Student: The target is a bacterial RNA polymerase sigma-70 factor of the ECF subfamily: MDRGFFIAQVEAGSDMMYRVAWSILQNDADVQDALQDTVLKAWEKRDRLREEKYFRTWITRILINTCYDTRKKRRPVVSLEKIPAQVPASVPDPDLALALEALPDTLRLPLVLCYSEGMSYEEAAEVLRVPLTTLRGRLHRGKGELRKELNAE

The starting nanobody, numbered sequentially, is: QVQLVESGGGVVQPGRSLRLSCAASGFTLSLNLNGWYRQAPGKQRELVASIAGRAGTTNYADSVKGRFTISRDNSKNTMYLQMNSLKPEDTAVYYCATDLWDPSIGRFAQHWGQGTQVTVSS

The two are predicted to dock like this:
């Protein structure tokens, strides 16, 4: 993979990568570290990407795995910071962002990938390493739970 | 201040060897994307070899595979290019460079050394 192409694709996807990492880690310092590690890992593995058109889904898989590894190594303790962390300024609806935060990861990530980041169901299923039927089920349940959170006040 | 300083260039006969050094300051080589580039007269600058990350994963242009070896000494924050079996077509200015990733702004900042001339002629 050409170096210039890699740099351009990482820069073009950086906002998306931040939002996805935030949806998992909910901590800015952890997100910054995960983004750094993701870019290094992606560069090291760049020759494994068979077609450049799949760059976005490919690097998002690396990012999600990196975020989960970070969360595993960190023994997350309940902190008072159950107060929702400051929502990144790029989020268009703070009430929606808080409602998403209340969902478990298995429901939040499909919603973020498909409806916030614009991935197809097939792309999101590949990124999350689940069957398409599982993704559709999670999207259905996630929309239901999100509606409850927005209506509960 | 980010700085890259090359040394070790010179004039040599075909078949001989040179070792280039790139001393880095103001950033940590093992946490970034680093490489050696060259630019021959009338040609575009091309990547010759790269070394990246804590693992030090290397990659080479096809034209130099088996002849050139990139390496790194983290204790000196220095990377090297060992150039064996030199050919006249290896004649170029050789640059070391780094791509510093800043996740807080989502951009790379590329930094270059001044370049060192390598001339291979009989």
């Amino acid at each position: 993979m050409d170096r210039g192409f890699f740099i351009a694709q990482v820069e073009a996807g950086s906002d998306m990568m931040y939002r996805v990492a935030w949806s998992i880690l909910q901590n800015d310092a952890d997100v910054q570290d995960a983004l750094q590690d993701t870019v290094l890992k992606a560069w090291e593995k760049r020759d494994r990407l068979r077609e450049e058109k799949y760059f976005r889904t490919w690097i998002t898989r690396i990012l999600i795995n990196t975020c989960y590894d970070t969360r595993k190594k960190r023994r997350p303790v309940v902190s008072l910071e159950k107060i929702p962390a400051q929502v990144p300024a790029s989020v268009p609806d703070p009430d929606l962002a808080l409602a998403l935060e209340a969902l478990p990861d298995t429901l939040r990530l499909p919603l973020v990938l498909c409806y916030s980041e614009g991935m197809s169901y097939e792309e999101a299923a590949e990124v999350l390493r689940v069957p398409l039927t599982t993704l559709r089920g999670r999207l259905h349940r996630g929309k239901g739970e999100l509606r409850k959170e927005l209506n509960a006040e | 201040q980010v700085q890259l300083v090359e040394s070790g260039g010179g004039v040599v006969q075909p078949g001989r060897s040179l070792r280039l050094s790139c001393a880095a300051s103001g950033f940590t080589l093992s946490l970034n994307l680093n490489g050696w580039y060259r630019q021959a007269p009338g040609k575009q600058r091309e990547l010759v070899a790269s070394i990246a990350g804590r693992a030090g994963t290397t990659n080479y242009a096809d034209s130099v595979k088996g002849r050139f070896t990139i390496s790194r000494d983290n204790s000196k924050n220095t990377m090297y290019l060992q150039m064996n079996s030199l050919k006249p077509e290896d004649t170029a200015v050789y640059y070391c460079a780094t791509d510093l990733w800043d996740p807080s702004i989502g951009r790379f900042a590329q930094h270059w050394g001044q370049g060192t001339q390598v001339t291979v002629s009989s």

Tutor: Every structure and outcome here comes from computation, with nothing measured in a lab.

Student: The first step is P103->H in the binder's CDR3, where proline rests against target Q32 and L35. What happens?

Tutor: Predicted affinity is far lower, and no reliable pose emerges. Proline's compact ring may both fit this helical surface and hold the loop in shape.

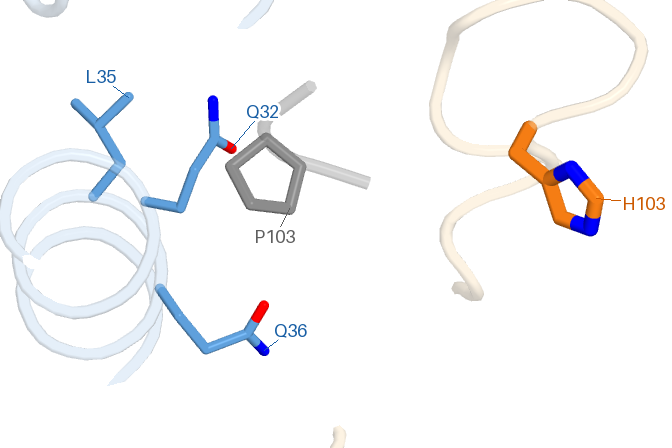
P103->H is overlaid on the earlier pose near target Q32, L35 and Q36, with the old side chain gray, the new one orange and target residues blue. In every panel, a dashed line is a polar contact in that particular model; only those that persist from model to model count as bonds in the text.

Student: What about G106->R in CDR3? The glycine only grazes target E11 and S14.

Tutor: It is predicted to bind worse. Arginine reaches target S14, Y18 and L35 and forms a salt bridge with D15, but binder A52 leaves target W43, and binder S104 loses its hydrogen bond to Q32. Accommodating arginine seems to disturb the fit elsewhere.

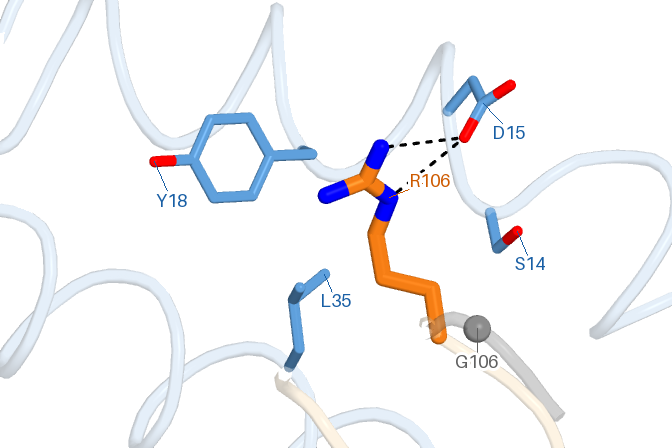
G106->R is shown with target S14, D15, Y18 and L35.

Student: Next, L33->R in CDR1 comes with D99->E and R107->K in CDR3. L33 lies against target W43, D99 pairs with R3 and touches I7, and R107 meets E11.

Tutor: The calculation strongly disfavors the trio and gives no dependable pose. Putting a charge at a hydrophobic contact could be costly, but the replacements can't be judged separately.

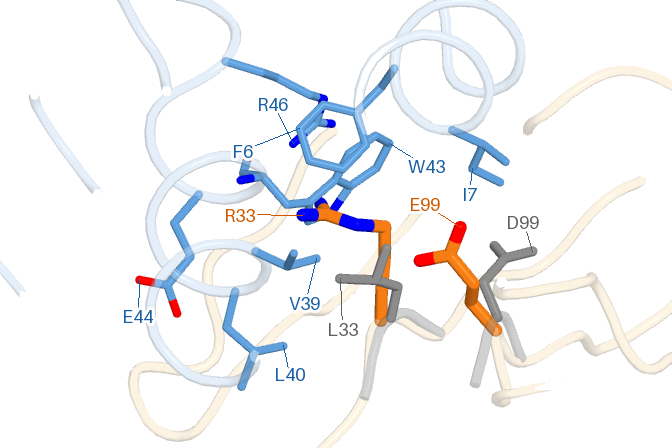
L33->R and D99->E are overlaid on the earlier pose near target F6, I7, V39, L40 and W43.

Student: And N32->G in CDR1, where asparagine brushes target Q36 and L40?

Tutor: This is predicted to bind better and becomes the running best. Glycine just skims L40, while binder W101 gains contact with target S14. Perhaps a smaller, more flexible residue lets the neighboring loops settle.

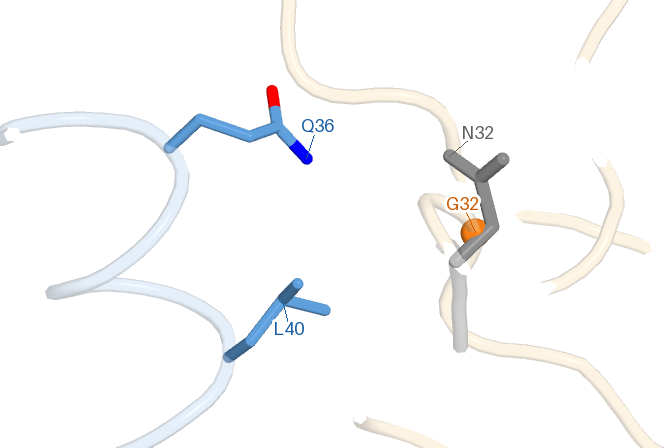
N32->G appears beside target Q36 and L40.

Student: On that background, how do L31->G, T57->S and A109->V fare? L31 makes a backbone hydrogen bond to target Q36, T57 in CDR2 touches E44, and A109 has no consistent partner.

Tutor: Together they are predicted to destabilize the complex. S57 still touches E44, V109 stays unengaged, and binder W101 picks up target E11, but G31 loses the hydrogen bond. That loss may matter, though it isn't tested alone.

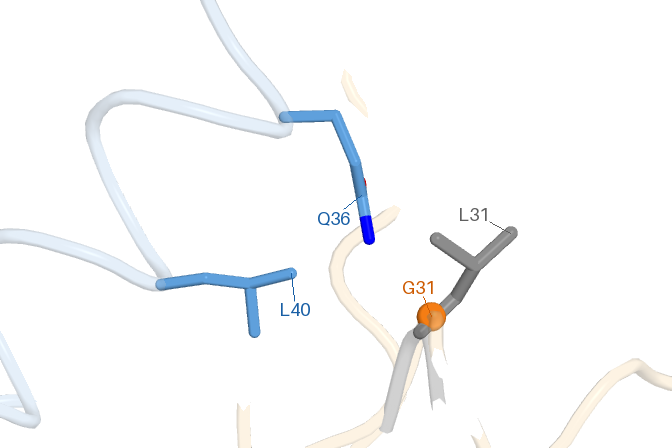
L31->G is shown with target Q36 and L40.

Student: What does R107->E do, given that the arginine lies against target E11?

Tutor: The variant is predicted to bind much more weakly, with no trustworthy pose. The reversed charge probably repels target E11 and nearby D15.

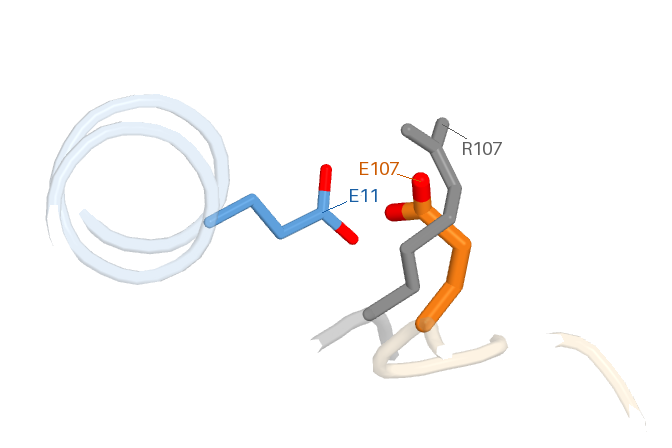
R107->E is overlaid on the earlier pose beside target E11.

Student: How about G106->H, at the glycine skimming target E11 and S14?

Tutor: Predicted affinity is lower. Histidine touches target S14 and Y18 and hydrogen-bonds to D15, so the contacts alone don't explain the drop.

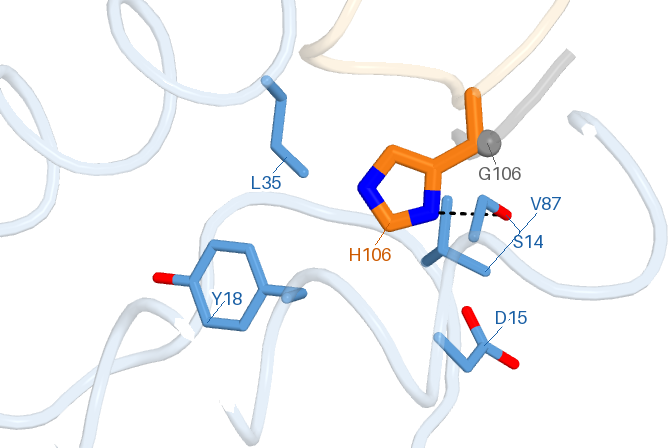
G106->H appears with target S14, D15, Y18, L35 and V87.

Student: And the smaller G106->S, at that same light contact?

Tutor: It is predicted to bind far worse. Serine also just grazes E11 and S14, and binder P103 loses target L35. Since even a small side chain is costly, the loop may need glycine's backbone freedom in this pose.

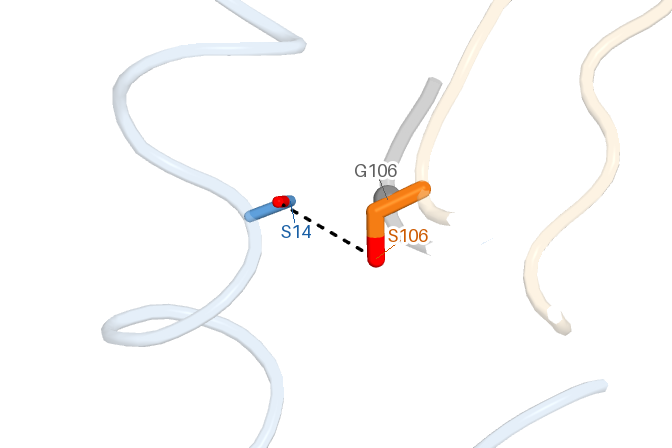
G106->S is shown beside target S14.

Student: In CDR2, G53 lightly touches target L40 and E44. What follows from G53->L?

Tutor: The calculation disfavors it. Leucine settles against L40, but binder L31 loses its bond to target Q36, and binder T57 leaves E44. The added bulk may push its neighbors away.

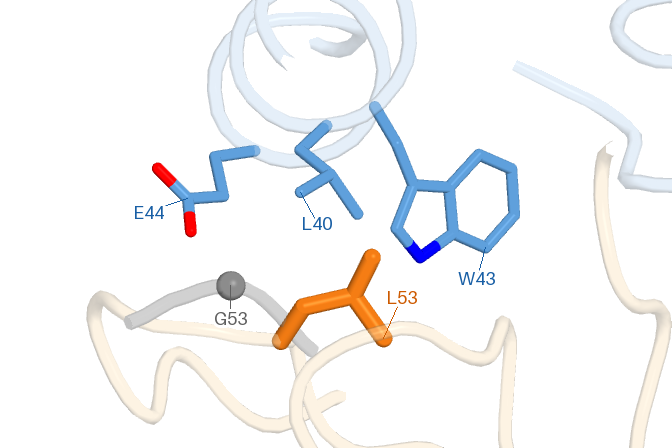
G53->L appears with target L40, W43 and E44.

Student: Now take L33->F, S50->E and W101->V. L33 touches target W43, S50 grazes W43 and R46, and W101 covers V10, S14, Q36 and V39.

Tutor: Predicted affinity is much lower, and the binder can't be placed with confidence. Shrinking a tryptophan that spans two helices is a plausible cause, though either other replacement could contribute.

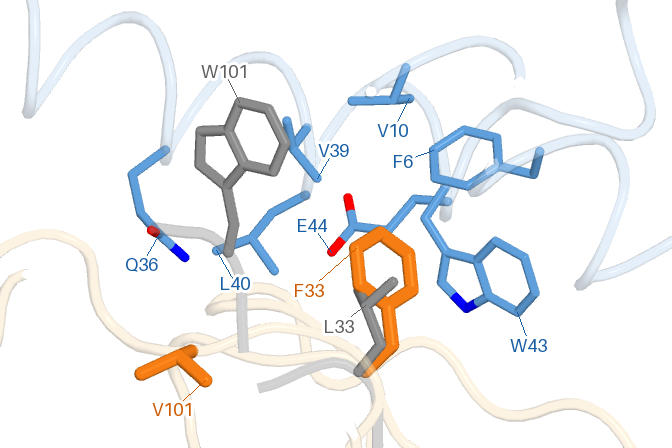
W101->V and L33->F are overlaid on the earlier pose near target V10, Q36, V39 and W43.

Student: What about L31->G, D99->F and G106->R together? L31 has its backbone bond to target Q36, D99 forms a salt bridge with R3 and touches I7, and G106 brushes E11 and S14.

Tutor: This design is predicted to bind far more tightly and becomes the running best. The pose shifts. G31 keeps the Q36 bond, F99 lies against target I7, V10, E11 and V39, and R106 hydrogen-bonds to S90 in a target loop. Binder L33 gains target F6, V39 and L40, while binder T57 loses E44 and W101 gives up its packing against V10 and Q36.

An aromatic ring plausibly suits this largely hydrophobic patch better than aspartate, but no step isolates D99->F. G106->R is disfavored alone in the earlier pose, so its effect may depend on its surroundings.

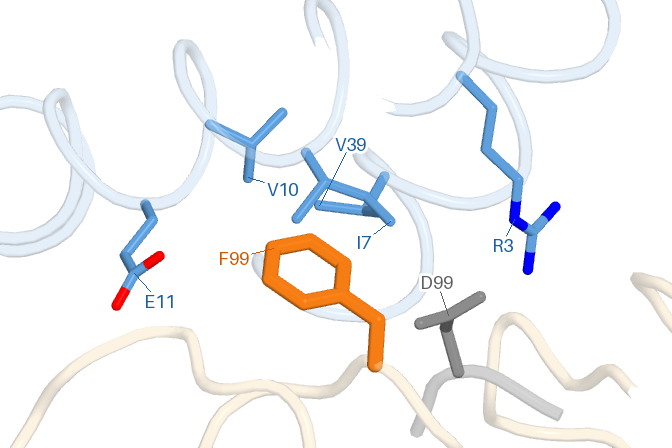
D99->F is shown with target R3, I7, V10, E11 and V39.

Student: Binder W101 now touches target S14, Y18, Q32 and L35, with a backbone hydrogen bond to Q36. What does W101->F do?

Tutor: Predicted affinity is about the same, so the running best keeps tryptophan. Phenylalanine retains those contacts except S14, and binder R106 gains target Y18. A smaller aromatic ring appears sufficient.

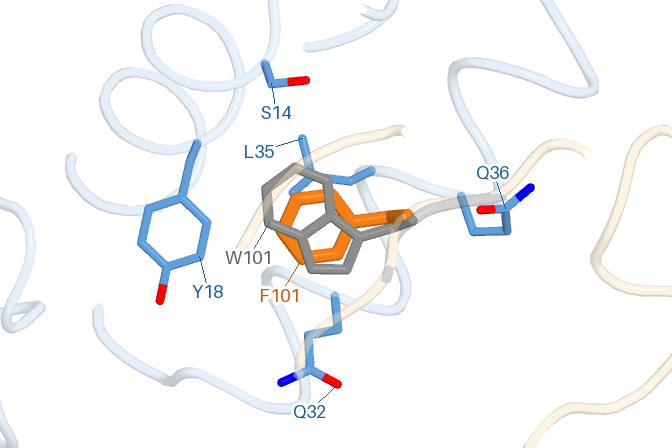
W101->F appears with target S14, Y18, Q32, L35 and Q36.

Student: And G31->T, where glycine makes the backbone bond to target Q36?

Tutor: The calculation shows no clear preference, and glycine stays. Threonine makes the same bond, which suggests that the side chain matters little here.

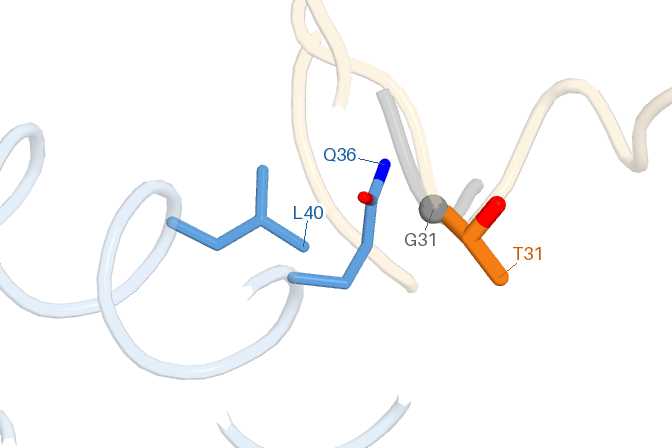
G31->T is shown beside target Q36 and L40.

Student: How does R106->V fare, at the arginine that hydrogen-bonds to target S90?

Tutor: It is predicted to bind more weakly. Valine touches target Y18, Q86 and P88, but the S90 bond is gone. In this pose, a long polar side chain may suit the target loop better.

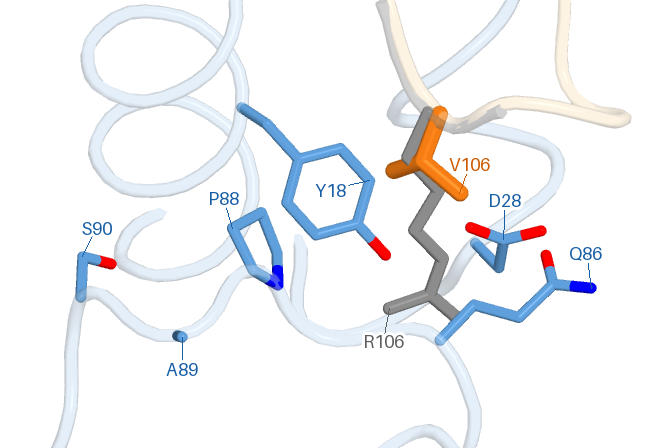
R106->V appears with target Y18, Q86, P88 and S90.

Student: What about F108->E in CDR3? The phenylalanine sits among target V10, S14, M17, L35 and V39, with a backbone hydrogen bond to S14.

Tutor: It is predicted to destabilize the complex severely, leaving no reliable pose. Glutamate would probably lose the ring's packing and bury a charge among nonpolar side chains.

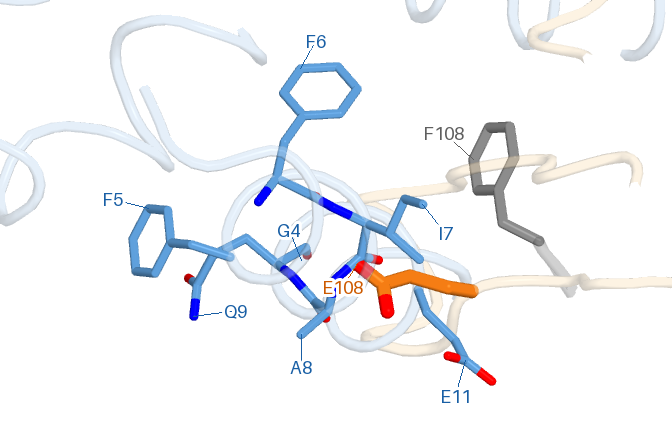
F108->E is overlaid on the earlier pose, with target F6, I7 and E11 among the residues drawn.

Student: Which design is best overall?

Tutor: The one carrying L31->G, N32->G, D99->F and G106->R, which has a confidently modelled interface and is predicted to bind far better than the start: QVQLVESGGGVVQPGRSLRLSCAASGFTLSGGLNGWYRQAPGKQRELVASIAGRAGTTNYADSVKGRFTISRDNSKNTMYLQMNSLKPEDTAVYYCATFLWDPSIRRFAQHWGQGTQVTVSS

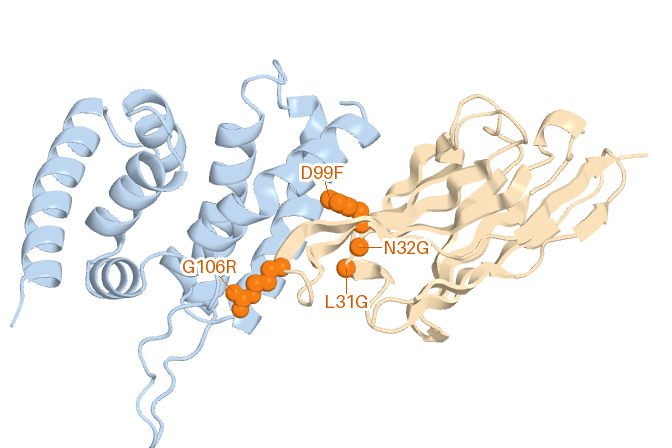
The final complex shows the target in pale blue and the binder in pale orange, with side chains that differ from the start as orange spheres.

Student: What does this target want from a binder?

Tutor: The predictions favor hydrophobic coverage of its helices. Binder L33 covers target F6, V39, L40 and W43, while F99 and F108 share the surface around I7, V10, M17, L35 and V39. An aromatic at binder position 101, tryptophan or phenylalanine, meets target Y18, Q32 and L35, with P103 alongside.

Polar contacts surround this core. Binder R107 pairs with target D15, R106 reaches S90, framework Y37 hydrogen-bonds to R3, and position 31 makes a backbone bond to Q36. Glycine is favored over asparagine at binder position 32.

The calculation disfavors glutamate at binder positions 107 and 108, histidine at 103 and leucine at 53. Position 106 seems to depend on the pose, so judge any new contact there by what it costs the rest of the interface.